The target was a response regulator from Myxococcota, with the sequence: MRILVVEDQDSIRKMIEALVQARGYSVTAVANGAKAIDVATTDPPKLVLLDLMLPGQYDGFEVCRRLRADPTTRSIPVIIISALDDPDSRAKATDAGANAYYTKPFSPIALLKEIERQVGAG

The starting design was a 63-residue helical minibinder, with the sequence: SVEEILDEMEKIEPKLPADKKKVARRMTAFFRKLLKENGGELSDEEYKAMKNFLKDLKEEAKN

Here is the predicted structure of the unmutated complex.
Amino acid sequence: MRILVVEDQDSIRKMIEALVQARGYSVTAVANGAKAIDVATTDPPKLVLLDLMLPGQYDGFEVCRRLRADPTTRSIPVIIISALDDPDSRAKATDAGANAYYTKPFSPIALLKEIERQVGAG
Amino acid sequence: SVEEILDEMEKIEPKLPADKKKVARRMTAFFRKLLKENGGELSDEEYKAMKNFLKDLKEEAKN
């Protein structure tokens, strides 16, 4: 069972990767939105962990919108992990199609439980 | 300090449910490796993440 992790900060990305791997998931980790879209459409994951604040062409909101627009990736659960904590950012993430939203610094155990809920509900 | 937090994480591990013990061991090892690679220091974000993980482990040990 593979999870796609989208986070631009190296140490945080590696920490999330280690956390998710410790629960037995396979992980593909990318640092930008363009790679996230490419990976998700080429080799669809069971779930996406997505930072909203990504460098380059696509921020996390746009990544989520694009995943929802493509039939290949439309149904994949998306959990947001972001430093943004304001109601507008949460509303935009919901409108873009995100399934859950966790602010940084996040609870690692709560995140693992949410991942299990999303992939186990199917 | 960083090392005190890591020691505390190791002391909590035996009190955790079996599935959380593996997570605790993996994350403790990750932070120890990161600390060694960084010459004994963690960034503010890394430190906050480690502290937040310790908080989670303490809560899991109570349940």

The site on the target comprised a helical stretch from S11 to R23, a loop from K104 to S107, and the helix that followed it, from P108 to K113. It mixed nonpolar side chains, including I12, M15, F106, I109 and L112, with polar and basic ones. All structures and binding outcomes described here were a model's in silico predictions, not measurements. Every mutation was made in the binder, and each mutant was compared with the parent sequence, meaning the best design up to that point. The starting design itself could not be placed on the target with confidence.

K20I, in the binder's second helix, outperformed the starting design in silico by a wide margin. A defined complex emerged, with I20 resting against target I109. Exchanging a charge for a branched hydrocarbon probably suited this nonpolar spot near the basic target R23. The mutant became the parent sequence.

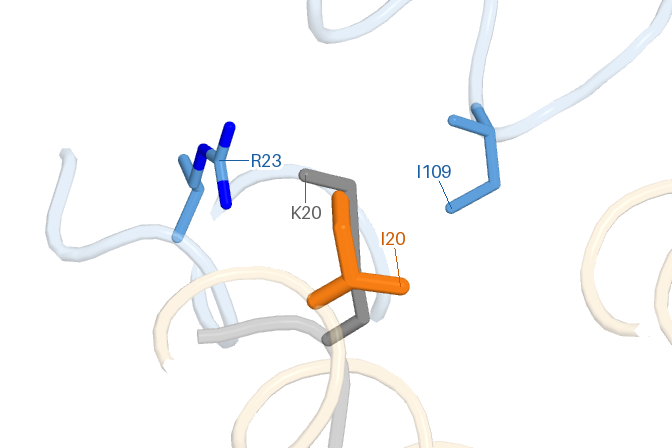
K20I is shown near target R23 and I109, with the old side chain in gray, the new one in orange and target residues in blue. Each close-up shows one of several predicted models, with close polar atoms joined by dashes; the description keeps to bonds found in a majority of the models.

With V23L/N52H, computed binding went down. Binder V23 had touched target A22, R23 and L112, whereas leucine kept only L112. H52 hydrogen-bonded to the backbone of target P105 and F106, which asparagine had only grazed. The lost packing may have outweighed those bonds, but the two mutations were not separated.

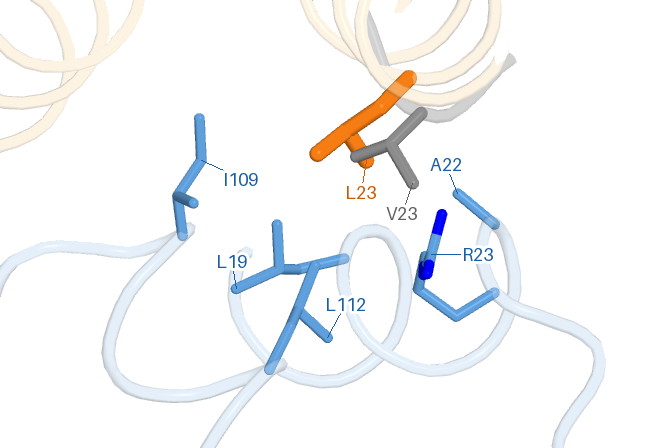
V23L is shown with target L19, A22, R23, I109 and L112.

D19E left predicted binding about the same and was not kept. Binder D19 had formed a salt bridge and a backbone hydrogen bond with target R23, while the longer glutamate scarcely met it. Either that pairing mattered little, or a new hydrogen bond from binder E46 to target S11 compensated.

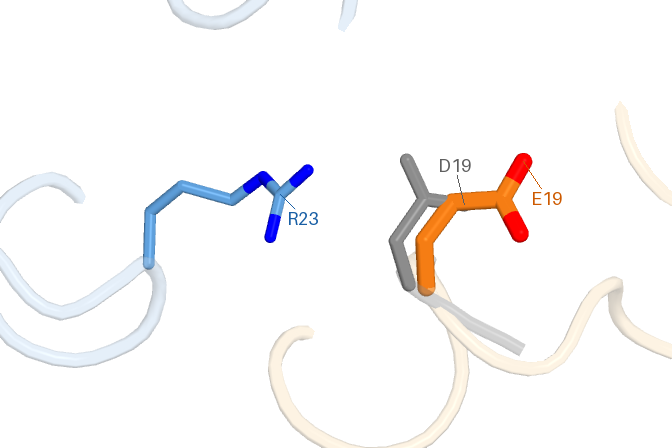
D19E is shown beside target R23.

V23I/L57E underperformed in silico. Isoleucine lost valine's contact with target A22, and glutamate gave up the faint contact between binder L57 and target I109. A poorer fit at position 23 or a charge replacing leucine could each have been responsible.

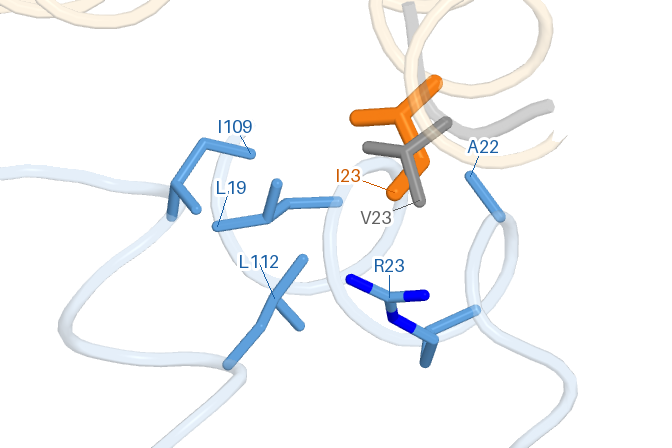
V23I is shown among target L19, A22, R23, I109 and L112.

E45Q, in the third helix, made no appreciable difference to computed binding. Both side chains lay against target I12, and removing the charge apparently offered little by itself. The parent sequence stayed as it was.

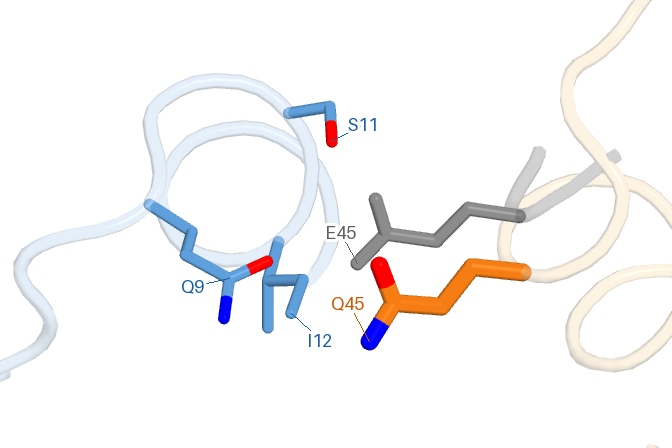
E45Q is shown with target Q9, S11 and I12.

V23T/D56K was predicted to bind far worse, and no reliable complex remained. Binder D56 had hydrogen-bonded to target S107 and the backbone of target I109, at the start of a helix, where a carboxylate is generally well received. Lysine could not accept such bonds, and threonine brought a hydroxyl into valine's largely nonpolar setting. Either change might have undone the interface.

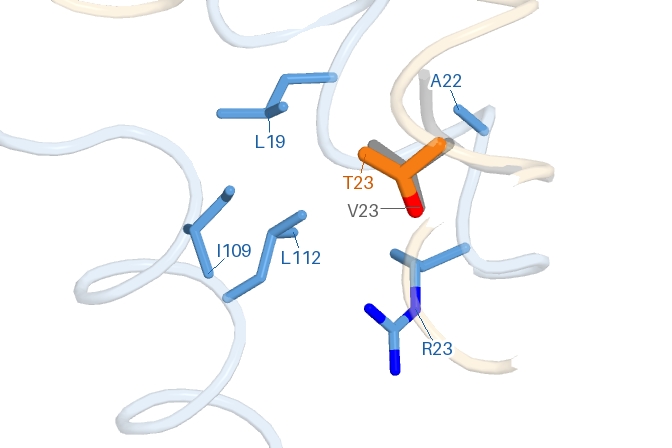
V23T is shown with target L19, A22, R23, I109 and L112.

N52K/F53Y lowered computed binding. K52 lay along target P105, F106 and S107, but tyrosine kept only target P108, where phenylalanine had also reached I109. Binder F30 lost target A18 as well. These losses perhaps outweighed gains elsewhere, although neither mutation could be blamed alone.

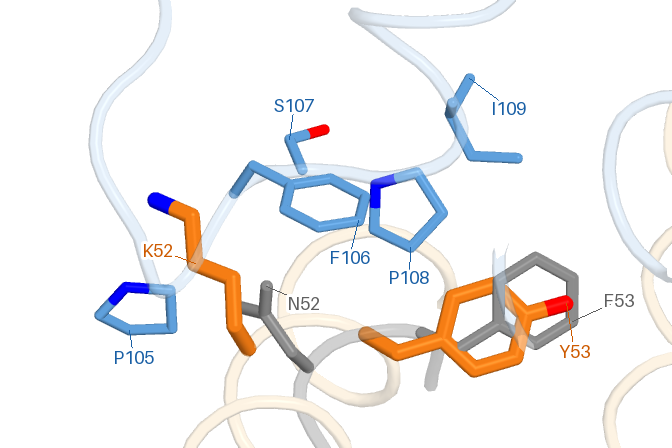
N52K/F53Y is shown against target P105 through I109.

E4A/A49L was predicted to bind far better. Position 4, in the first helix, had no lasting contact with the target before or after. At position 49, alanine had touched only target M15, while leucine spanned M15 and F106, and binder R26 gained a hydrogen bond to the backbone of target A22. Filling the nonpolar space between the target's helix and loop was the likeliest explanation, though A49L was not tested alone. Both mutations entered the parent sequence.

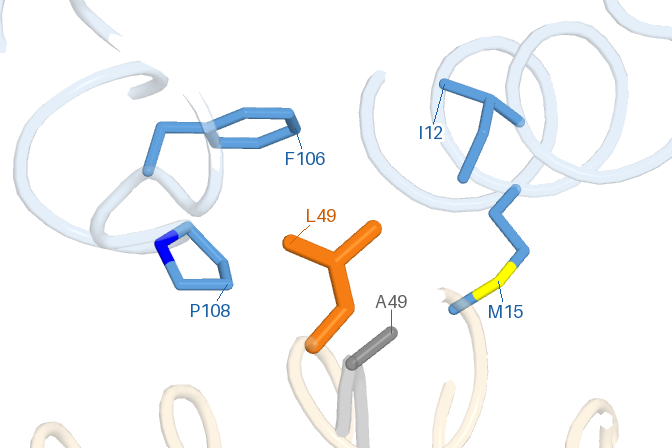
A49L is shown with target I12, M15, F106 and P108.

D19T/E46R was expected to hurt binding. Threonine lost the salt bridge to target R23, and arginine hydrogen-bonded to the backbone of target S11 but gave up glutamate's packing against target M15. Since D19E had lost the same bridge without penalty, E46R or the overall shift toward positive charge near a basic surface may have mattered more.

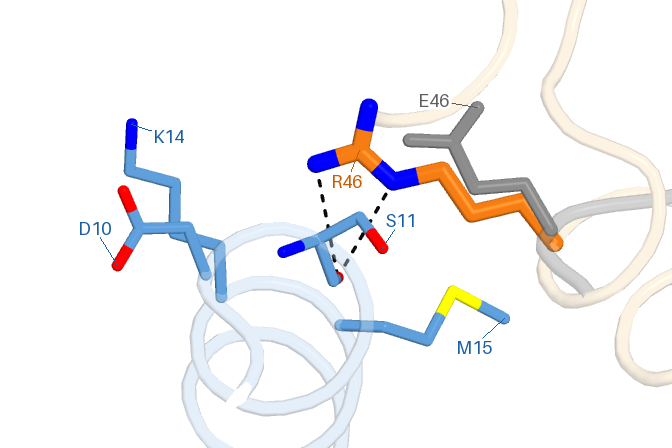
E46R is shown near target D10, S11, K14 and M15.

E45I performed on a par with the parent sequence in silico and was set aside. Isoleucine added target P105 to the existing I12 contact, but binder R26 and M27 lost their interactions with target A22, and binder E46 left target M15. Gains and losses may have cancelled.

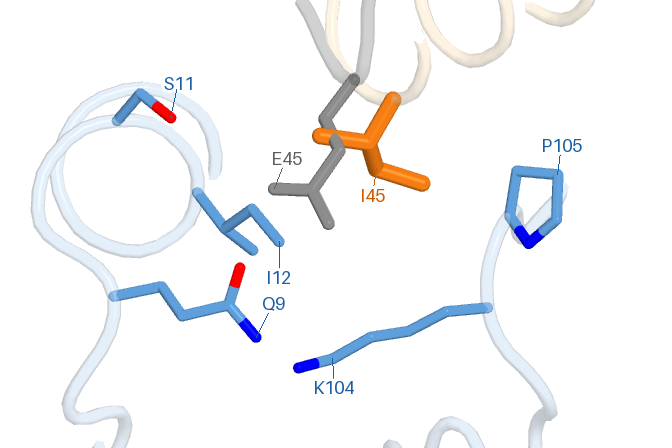
E45I is shown with target Q9, S11, I12, K104 and P105.

Computed binding fell with E60D. Glutamate had lain against target I109 and formed a salt bridge with target K113, and aspartate hardly reached either. Because the charge was unchanged, the result pointed to side-chain length.

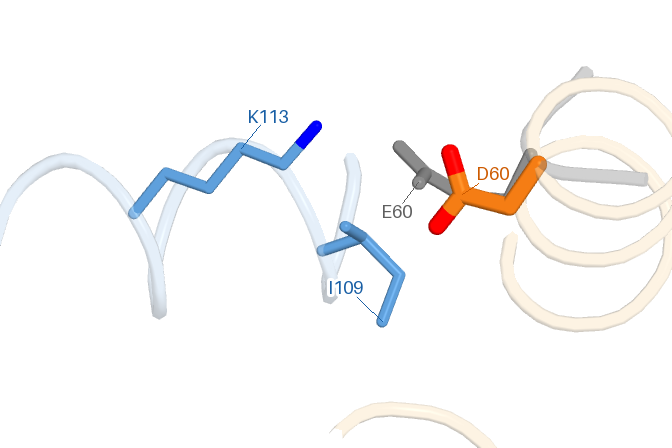
E60D is shown beside target I109 and K113.

D7E/M27L had essentially no effect on predicted binding and was not retained. Position 7 formed no persistent target contact. Leucine at 27 kept target A18 and L19 and traded A22 for M15, apparently an even exchange of nonpolar surface along the same helix.

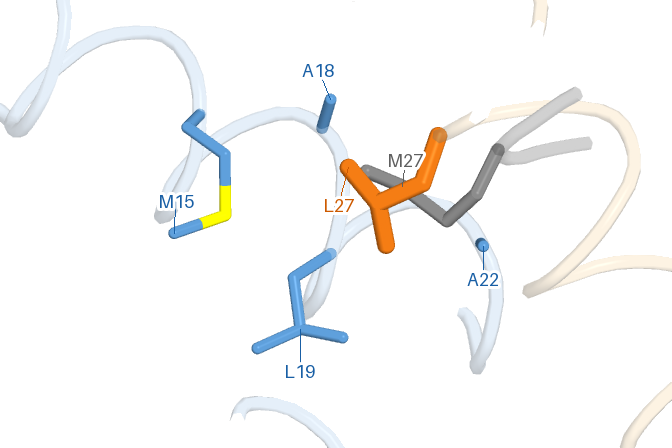
M27L is shown with target M15, A18, L19 and A22.

For V2A/L49Y, computed binding held steady, so the parent sequence stood. Position 2 stayed out of the interface. Tyrosine retained target M15 and F106 and added I12 and P105, while binder R26 and M27 lost their hold on target A22. Position 49 thus seemed to have room for a ring, with no evident advantage over leucine.

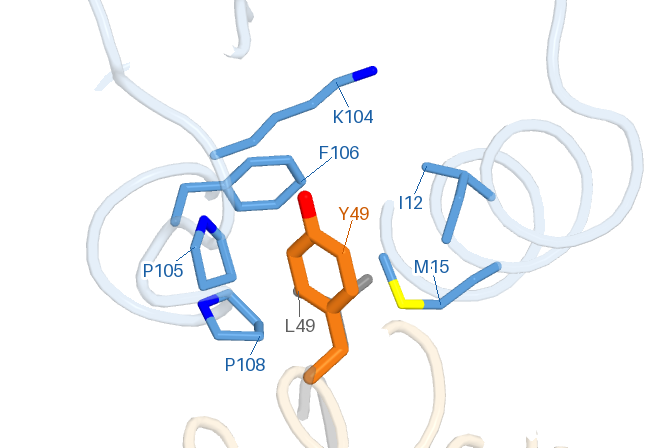
L49Y is shown among target I12, M15, K104, P105, F106 and P108.

V23W/N52Q underperformed severely in silico. Tryptophan reached beyond valine's partners to target L19, P108 and I109, but binder I20 and F53 both lost I109. Glutamine also forfeited the hydrogen bond from binder N52 to the backbone of target F106. The large ring may have displaced useful neighbours, although the longer amide could have shared the blame.

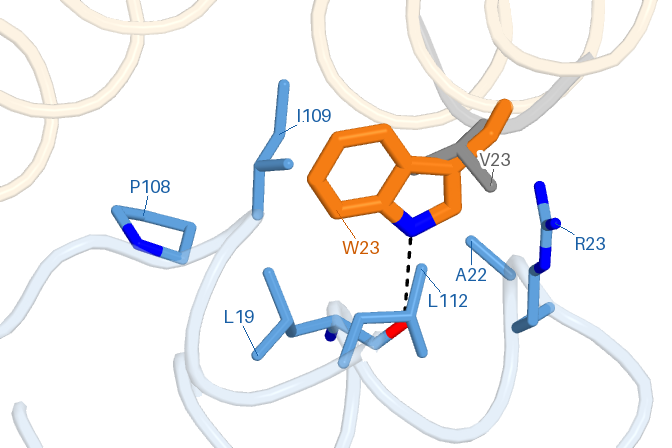
V23W is shown with target L19, A22, R23, P108, I109 and L112.

With E45L, computed binding went up, and the mutation joined the parent sequence. Leucine kept target I12 and extended to K104 and P105. Elsewhere, binder R26 moved its hydrogen bond from target A22 to Q21, binder F30 gained target K14, and binder I20 loosened from target I109. As glutamine and isoleucine had made no difference here, leucine's particular shape and reach probably counted for more than charge removal or hydrophobicity alone.

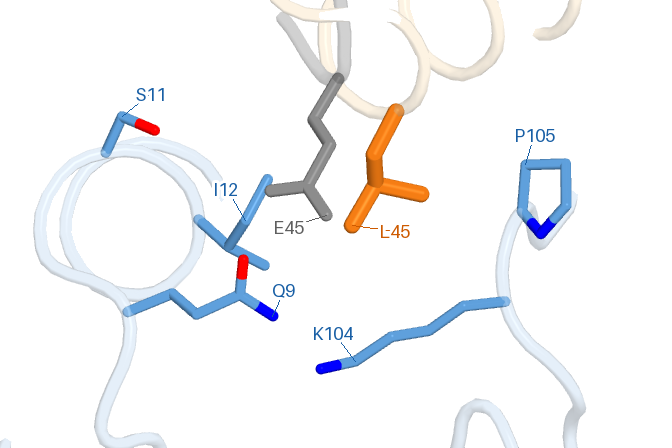
E45L is shown near target Q9, S11, I12, K104 and P105.

I20D/D56L sharply reduced computed binding, leaving the binder's placement uncertain. Leucine could not reproduce the hydrogen bonds of binder D56 to target S107 and I109, and aspartate put a charge where binder I20 had brushed target R23 and I109. Both mutants lacking D56 had now lost a defined complex, which suggested an anchoring role, though each carried another mutation.

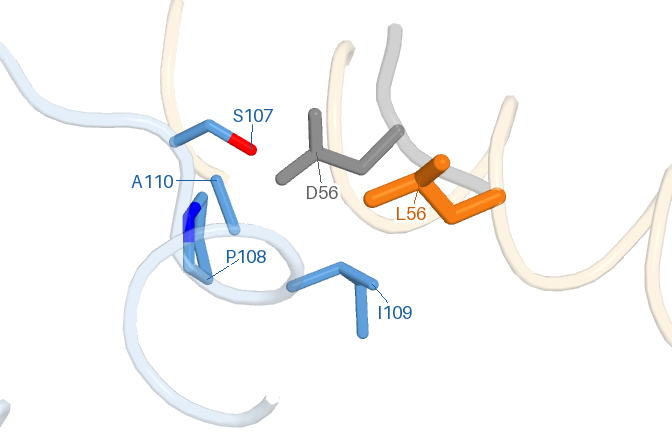
D56L is shown with target S107, P108, I109 and A110.

S1G/M50A was predicted to bind about as well as the parent sequence and was not adopted. Neither position engaged the target consistently before or after mutation, which fitted the lack of effect.

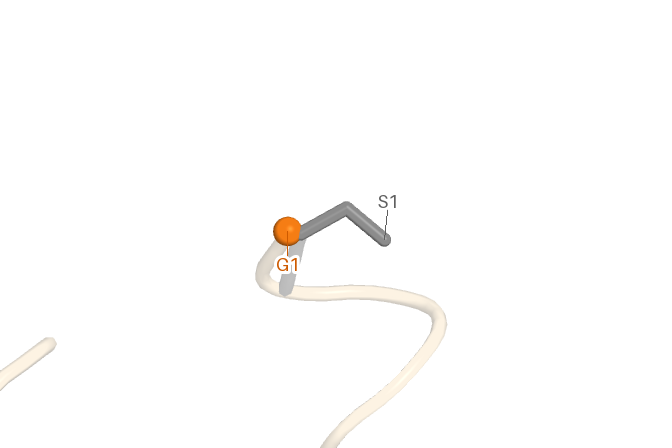
S1G is shown with no target residue close enough to be drawn.

The best design overall carried E4A/K20I/E45L/A49L. It had a confidently modelled interface and was predicted to bind far better than the start, with the sequence: SVEAILDEMEKIEPKLPADIKKVARRMTAFFRKLLKENGGELSDLEYKLMKNFLKDLKEEAKN

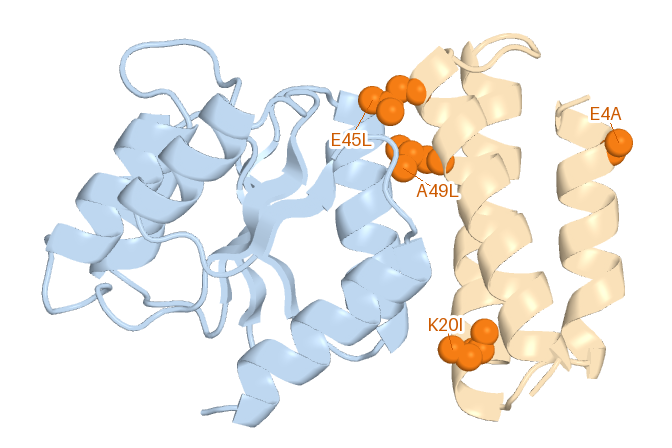
The final complex is shown with the target in pale blue, the binder in pale orange and the side chains changed by E4A/K20I/E45L/A49L as orange spheres.

The predictions favored a nonpolar face built from the binder's second and third helices. Leucines at 45 and 49 linked target I12 and M15 to the target's loop, with tyrosine tolerated at 49. Binder M27, F30 and F31 gathered around target M15, a compact V23 met target A22 and L112, and F53 covered target P108 and I109. Isoleucine was strongly preferred to lysine at 20, even though its final contact was light. The favored polar groups were binder D56 at target S107 and the I109 backbone, binder N52 at the target loop's backbone, and a glutamate at 60 long enough to reach target K113. The salt bridge from binder D19 to target R23 appeared more dispensable.

The predictions argued against shortening E60. On the less certain evidence of paired mutations, they also disfavored replacing D56 or N52, placing a larger or polar residue at 23, and introducing aspartate at 20, arginine at 46, tyrosine at 53 or glutamate at 57.